The target is the carrier domain of beauvericin nonribosomal cyclodepsipeptide synthetase from Beauveria bassiana: TLETGPEARLKEVWLQSFNLEPASPKCGASFFELGGDSITAIKMVNMARAAGLELKVSDIFQNPTLARLQAVMSGDS

The starting design is a 78-residue minibinder: PPYTMTREDALYFIAYYRRKGASERELERVFRRVVRDFGIEALEEALAVAEAQGGDDEFSRAFVRAARRVLREARRAQ

Co-folded model of the target and the binder:
Amino acid sequence: TLETGPEARLKEVWLQSFNLEPASPKCGASFFELGGDSITAIKMVNMARAAGLELKVSDIFQNPTLARLQAVMSGDS
Amino acid sequence: PPYTMTREDALYFIAYYRRKGASERELERVFRRVVRDFGIEALEEALAVAEAQGGDDEFSRAFVRAARRVLREARRAQ
Repeated sequence: TLETGPEARLKEVWLQSFNLEPASPKCGASFFELGGDSITAIKMVNMARAAGLELKVSDIFQNPTLARLQAVMSGDS
Repeated sequence: PPYTMTREDALYFIAYYRRKGASERELERVFRRVVRDFGIEALEEALAVAEAQGGDDEFSRAFVRAARRVLREARRAQ
């Protein structure tokens, strides 16, 4: 089962934003390769906020893969 | 809760399309998506932030014109 920590919650947000299965190899693709734009980023930030995460649009643009965003969240309270 | 656009989100939104050099027509298409996905209030926030920036360059004017046009459309459809 998935962890309920910030990294697990961020993965759920990512999967929902791009309509991906958990095991999809596309989970490693960049935000932009998956077709993300500023509207997608705002949707992700809103979903993240609802999940209790402090995610900003700038975080996504500066760290545009799930793994990079998860690394940012690991230093997050 | 429904998706919302904070002031910080609006600032990044404006900067993103400024960097891309988005045309007024492209902004109108984007703004229709904003209304569809986030609602009228989100576009109102983006417009308010753009107006507060006070830019008089071509992009700033196009942004404001496009936002006002799409808001008029959306309000008329209600």

The site is mostly helical. The target's hydrophobic I39 and I42 lie among its polar D37, S38, K43 and N46, and its V57, S58 and F61 extend the surface. The binder meets this face with its N-terminal loop and first two helices. Every structure and effect described here is predicted, and none rests on measurement. Each mutant is made from, and compared with, the best design so far.

Problem: Is Y17→F, in helix 1, predicted to make this a weaker binder of the target?

Solution: Yes, weaker. The binder's Y17 hydrogen-bonds to target S38. Phenylalanine keeps the ring but lacks the hydroxyl, which may explain the loss, although the mutant cannot be placed reliably on the target. Tyrosine stays.

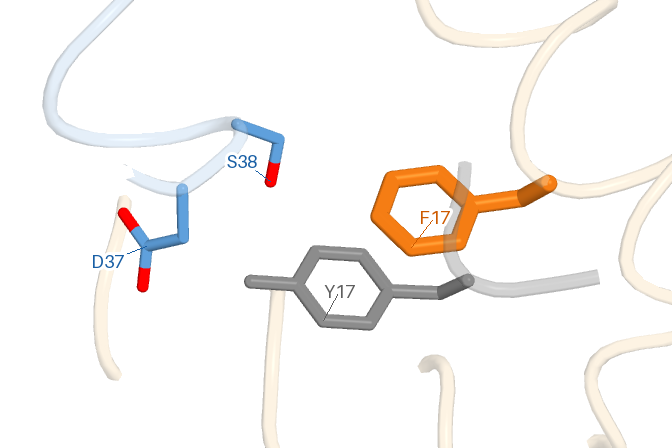
Y17→F beside target D37 and S38, with the old side chain gray, the new one orange and target residues blue. Only one of the repeated predictions is pictured each time, with dashes for its possible hydrogen bonds; some don't hold up in repeat predictions, and the text doesn't count them.

Problem: How would F13→L, in helix 1, change the binder's modelled engagement with the target?

Solution: It leaves predicted engagement about the same. The binder's F13 rests on target I42. Leucine might supply similar hydrophobic surface, but its placement is uncertain, and it is not adopted.

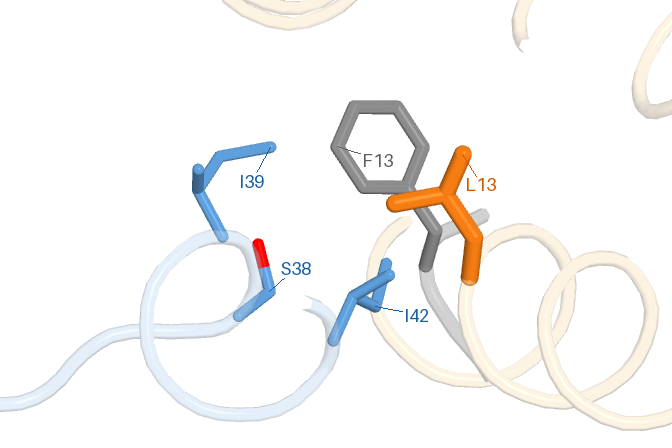
F13→L with target S38, I39 and I42.

Problem: Is V34→W + F38→D, in helix 2, expected to make the binder stick better?

Solution: No, predicted binding is worse, and the pair is dropped. Both original residues touch target I39, and F38 also covers target I42 and K43. No dependable pose emerges. Crowding by tryptophan or a charge against the isoleucines could each be responsible.

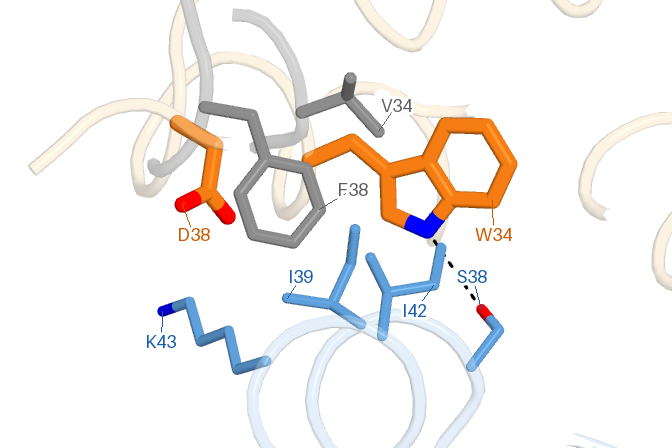
V34→W + F38→D with target S38, I39, I42 and K43.

Problem: Does Y16→L + V30→K, in helices 1 and 2, weaken predicted binding?

Solution: Yes, it does, so neither is kept. The binder's Y16 lies against target S38 and F61, while its V30 only grazes target I39. The mutant's pose is unresolved, and the possible cost of losing the ring cannot be separated from that of adding a charge.

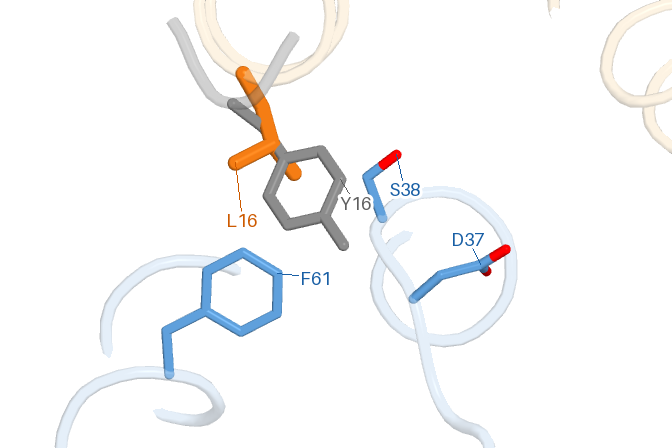
Y16→L with target D37, S38 and F61.

Problem: What would Y3→F + T4→E, in the N-terminal loop, do to modelled engagement?

Solution: Predicted engagement hardly changes. Binder position 3 keeps target N46 but loses K43, and position 4 retains only its backbone hydrogen bond to N46. The binder's Y12 gains contact with target F61. Gains and losses may cancel, and the starting design stands.

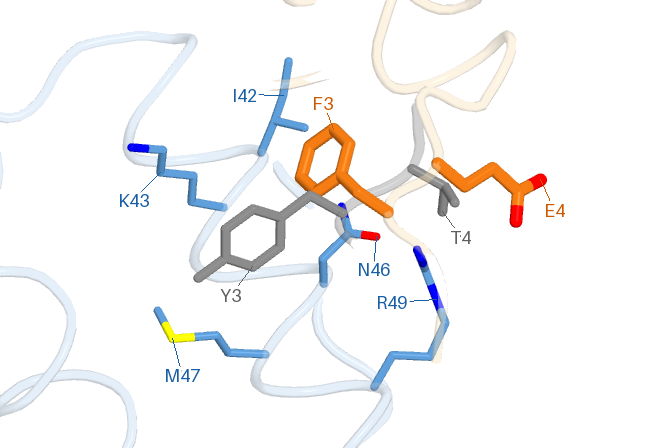
Y3→F + T4→E with target I42, K43, N46, M47 and R49.

Problem: Should we expect M5→Y + Y12→R, in the loop and helix 1, to improve binding?

Solution: No, computed binding worsens, and both are discarded. The binder's M5 skims target I42, and its Y12 sits on target V57 and S58. Arginine may replace that ring poorly, but with paired substitutions and an uncertain pose, this is conjecture.

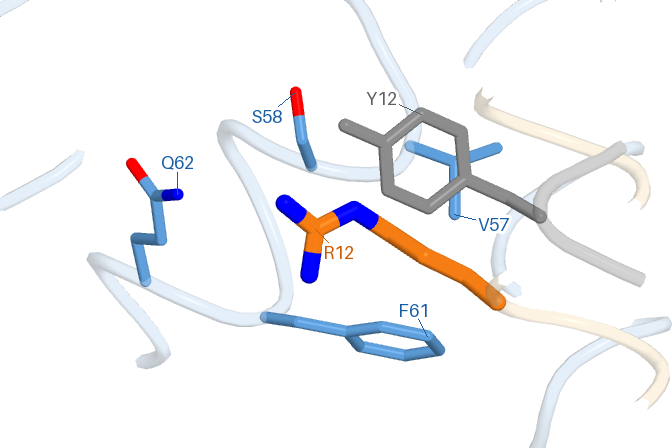
Y12→R with target V57, S58, F61 and Q62.

Problem: Is Y3→F + D9→E, in the loop and helix 1, predicted to give a weaker binder?

Solution: No, the prediction is a far stronger one, and this becomes the best design so far. The binder's F3 keeps tyrosine's contacts with target K43 and N46 and adds M47. Its D9 only brushes target I42, V45, R49 and V57, whereas E9 packs against I42 and forms a salt bridge with R49. Elsewhere, binder M5 settles on target I42, and binder Y17 loses its hydrogen bond to target S38. A less polar ring plausibly suits methionine, and a longer acid reaches arginine more easily, but neither substitution can take the credit alone.

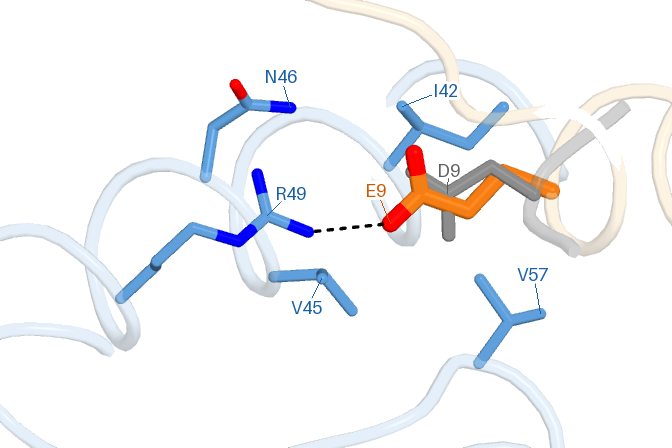
D9→E with target I42, V45, N46, R49 and V57.

Problem: How would D37→G, in the binder's helix 2, alter modelled engagement?

Solution: It weakens predicted engagement, so aspartate stays. The binder's D37 lies against target K43 and forms a salt bridge with it, while glycine scarcely reaches it. The lost charge pair is the likely cause, though glycine may also loosen the helix.

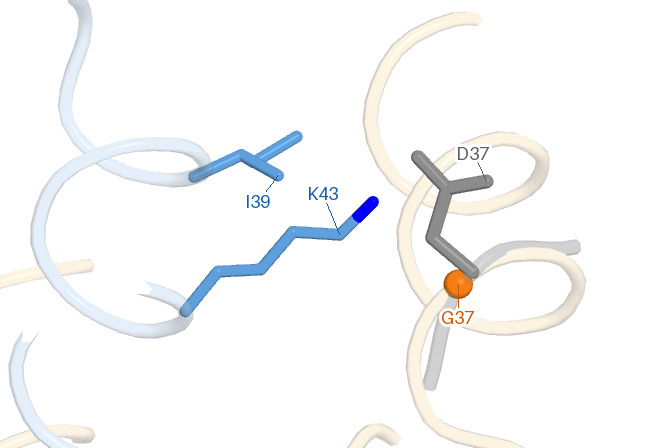
Binder D37→G with target I39 and K43.

Problem: Is R33→K, in helix 2, expected to help the binder stick?

Solution: No, predicted binding is worse, and arginine is retained. Both side chains touch target I39, but only arginine forms a salt bridge with target D37. Positive charge alone seems insufficient without arginine's reach and broad guanidinium group.

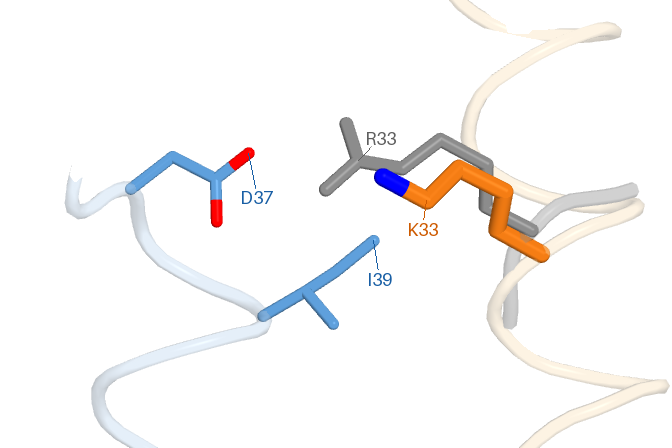
R33→K with target D37 and I39.

Problem: Does F3→N, in the loop, make predicted binding weaker?

Solution: Yes, far weaker, and F3 stays. Its ring spans target K43, N46 and M47, whereas asparagine makes only glancing contact with N46. A small polar side chain apparently cannot cover this patch.

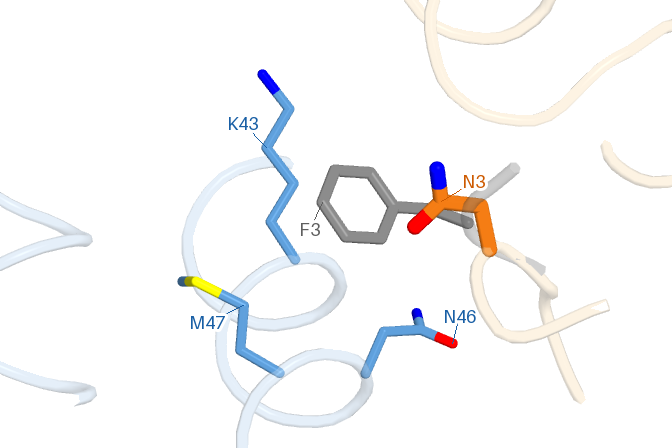
F3→N with target K43, N46 and M47.

Problem: How would E9→I + D37→E, in the binder's helices 1 and 2, affect modelled engagement?

Solution: It greatly weakens predicted engagement and is set aside. The original acids pair with target R49 and K43, respectively. Isoleucine cannot form a salt bridge, and glutamate changes the reach toward K43, but no trustworthy pose shows which matters more.

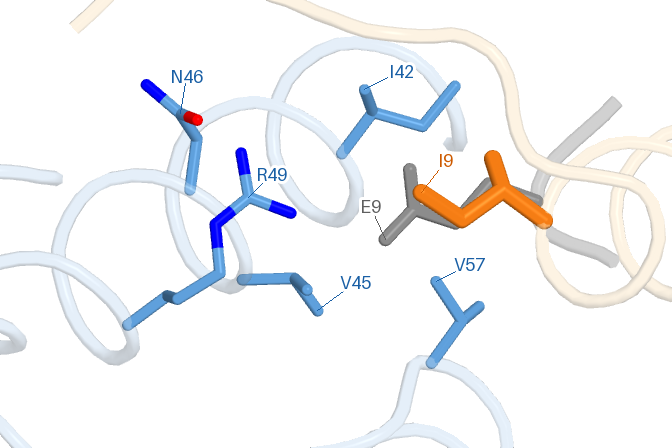
E9→I with target I42, V45, N46, R49 and V57.

Problem: Is A42→G, in the binder's helix 3, predicted to make it stick better?

Solution: Yes, predicted binding improves greatly, making this the best design so far. Neither alanine nor glycine here has any steady contact with the target, although the binder's F13 now also reaches target I39. The helices may settle differently without the methyl group, but the contacts do not directly explain the gain.

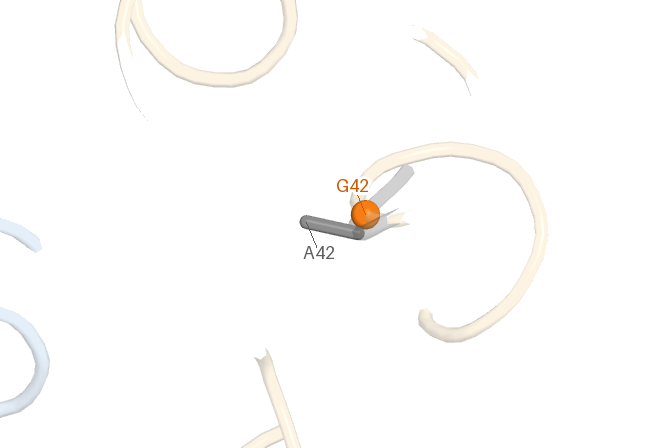
Binder A42→G, with no target residue close enough to be drawn.

Problem: Is Y17→W, in helix 1, expected to weaken the binder?

Solution: No, predicted binding is essentially unchanged. The binder's Y17 now only skirts target D37, S38 and I39. Tryptophan leans on target D37 and hydrogen-bonds to S38, yet these contacts bring no clear benefit, and tyrosine remains.

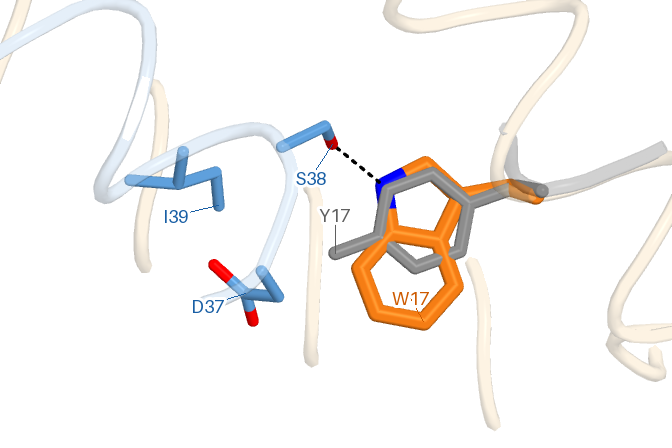
Y17→W with target D37, S38 and I39.

Problem: What does T4→V, in the loop, do to modelled engagement?

Solution: It weakens predicted engagement, so threonine is kept. Valine has a similar shape and preserves the backbone hydrogen bond to target N46, but loses the side-chain one. That suggests the hydroxyl contributes in this design.

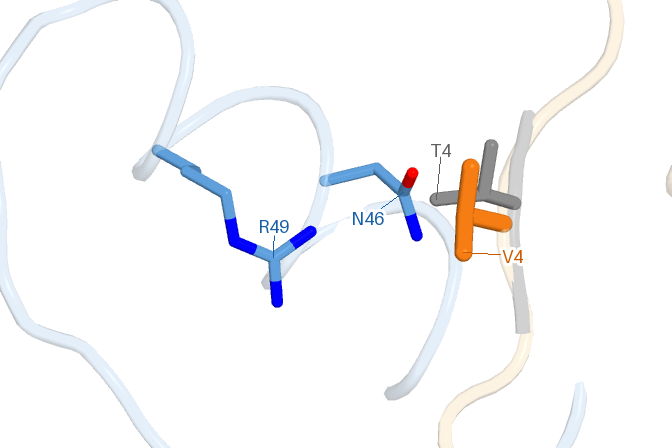
T4→V with target N46 and R49.

Problem: Does Y17→N, in helix 1, improve the binder's predicted hold on the target?

Solution: No, it worsens it and is not kept. Of tyrosine's light contacts with target D37, S38 and I39, asparagine retains only S38. Taken with phenylalanine and tryptophan, this suggests a preference for a large ring bearing a hydrogen-bond donor.

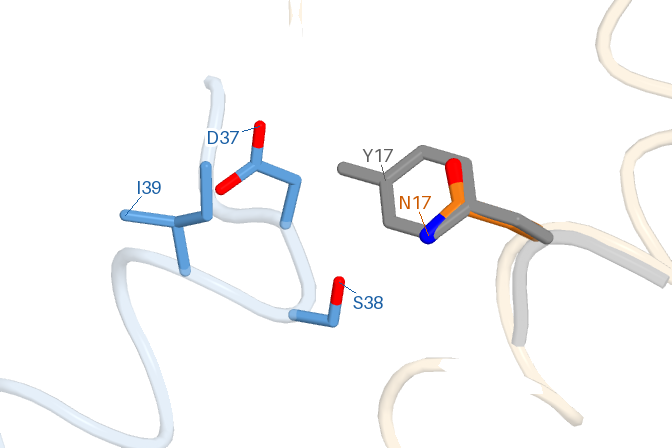
Y17→N with target D37, S38 and I39.

Problem: Is M5→W + Y16→L, in the loop and helix 1, predicted to make a weaker binder?

Solution: Yes, a much weaker one, and both are dropped. The binder's M5 rests on target I42, and its Y16 on target D37, S38 and F61. The mutant's contacts cannot be assigned reliably. Both mutants carrying Y16→L lose ground, hinting that the ring matters, but neither isolates it.

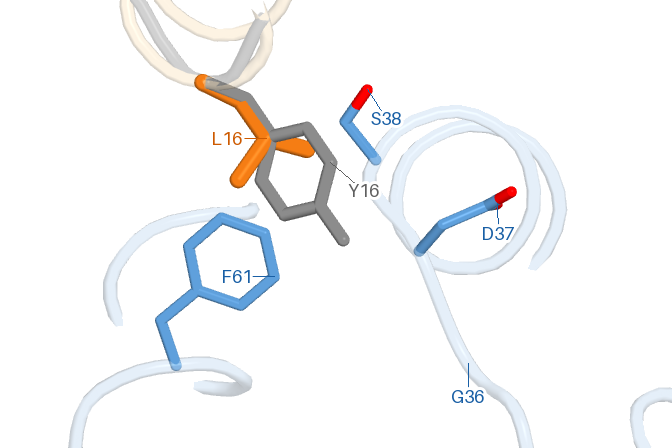
Y16→L, with the mutant laid onto the earlier design's pose, beside target G36, D37, S38 and F61.

Problem: How would E9→M, in helix 1, change modelled engagement?

Solution: It sharply weakens predicted engagement, and E9 stays. Methionine keeps contact with target I42 and adds V45, but gives up the salt bridge to R49. The binder's T4 also loses a hydrogen bond to target N46. Extra hydrophobic contact seems a poor exchange for these polar links.

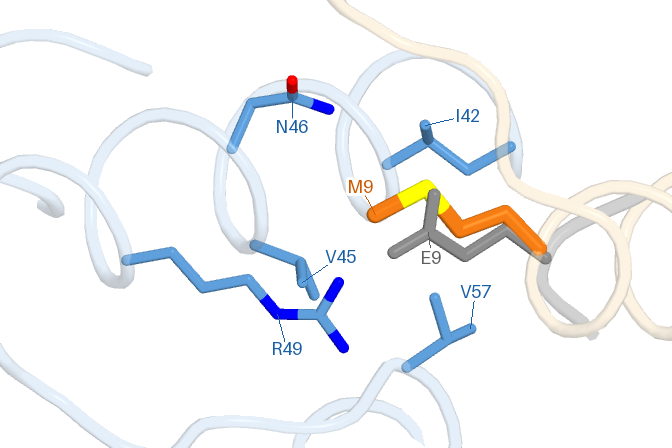
E9→M with target I42, V45, N46, R49 and V57.

Problem: Is F38→Q, in helix 2, expected to make the binder stick better?

Solution: No, predicted binding is far worse, and F38 is retained. Its ring lies against target I42 and K43. The mutant has no reliable pose, but polar glutamine is probably a poor partner for isoleucine and the hydrocarbon stem of lysine.

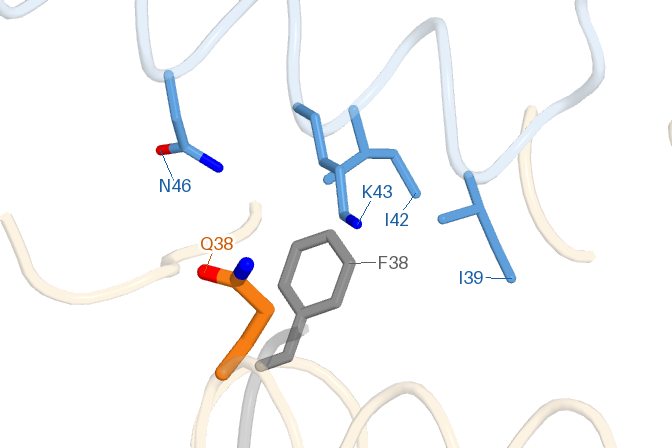
F38→Q with target I39, I42, K43 and N46.

The best design overall carries Y3→F + D9→E + A42→G, has a confidently modelled interface, and is predicted to bind far better than the start: PPFTMTREEALYFIAYYRRKGASERELERVFRRVVRDFGIEGLEEALAVAEAQGGDDEFSRAFVRAARRVLREARRAQ

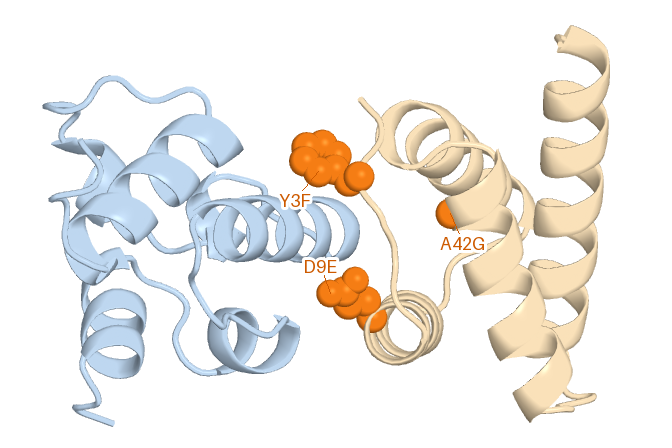
The final complex, with the target pale blue, the binder pale orange and the side chains that differ from the start as orange spheres.

The predictions favor a binder that covers the target's I39 and I42 with hydrophobic side chains, here M5, F13, V34 and F38. Aromatic rings extend the contact, with binder F3 on target K43, N46 and M47, binder Y12 on target V57 and S58, and binder Y16 on target D37, S38 and F61. Tyrosine or tryptophan suits binder position 17, and glycine is favored over alanine at binder position 42, outside the interface.

Around that core, the predictions favor polar partners of the right length and charge: binder E9 for target R49, binder R33 for target D37, binder D37 for target K43, and binder T4 for target N46. They argue against polar replacements for the binder's F3 or F38, against trading a salt bridge for hydrophobic contact, and against seemingly conservative substitutions, such as R33→K or T4→V, that remove a specific polar bond.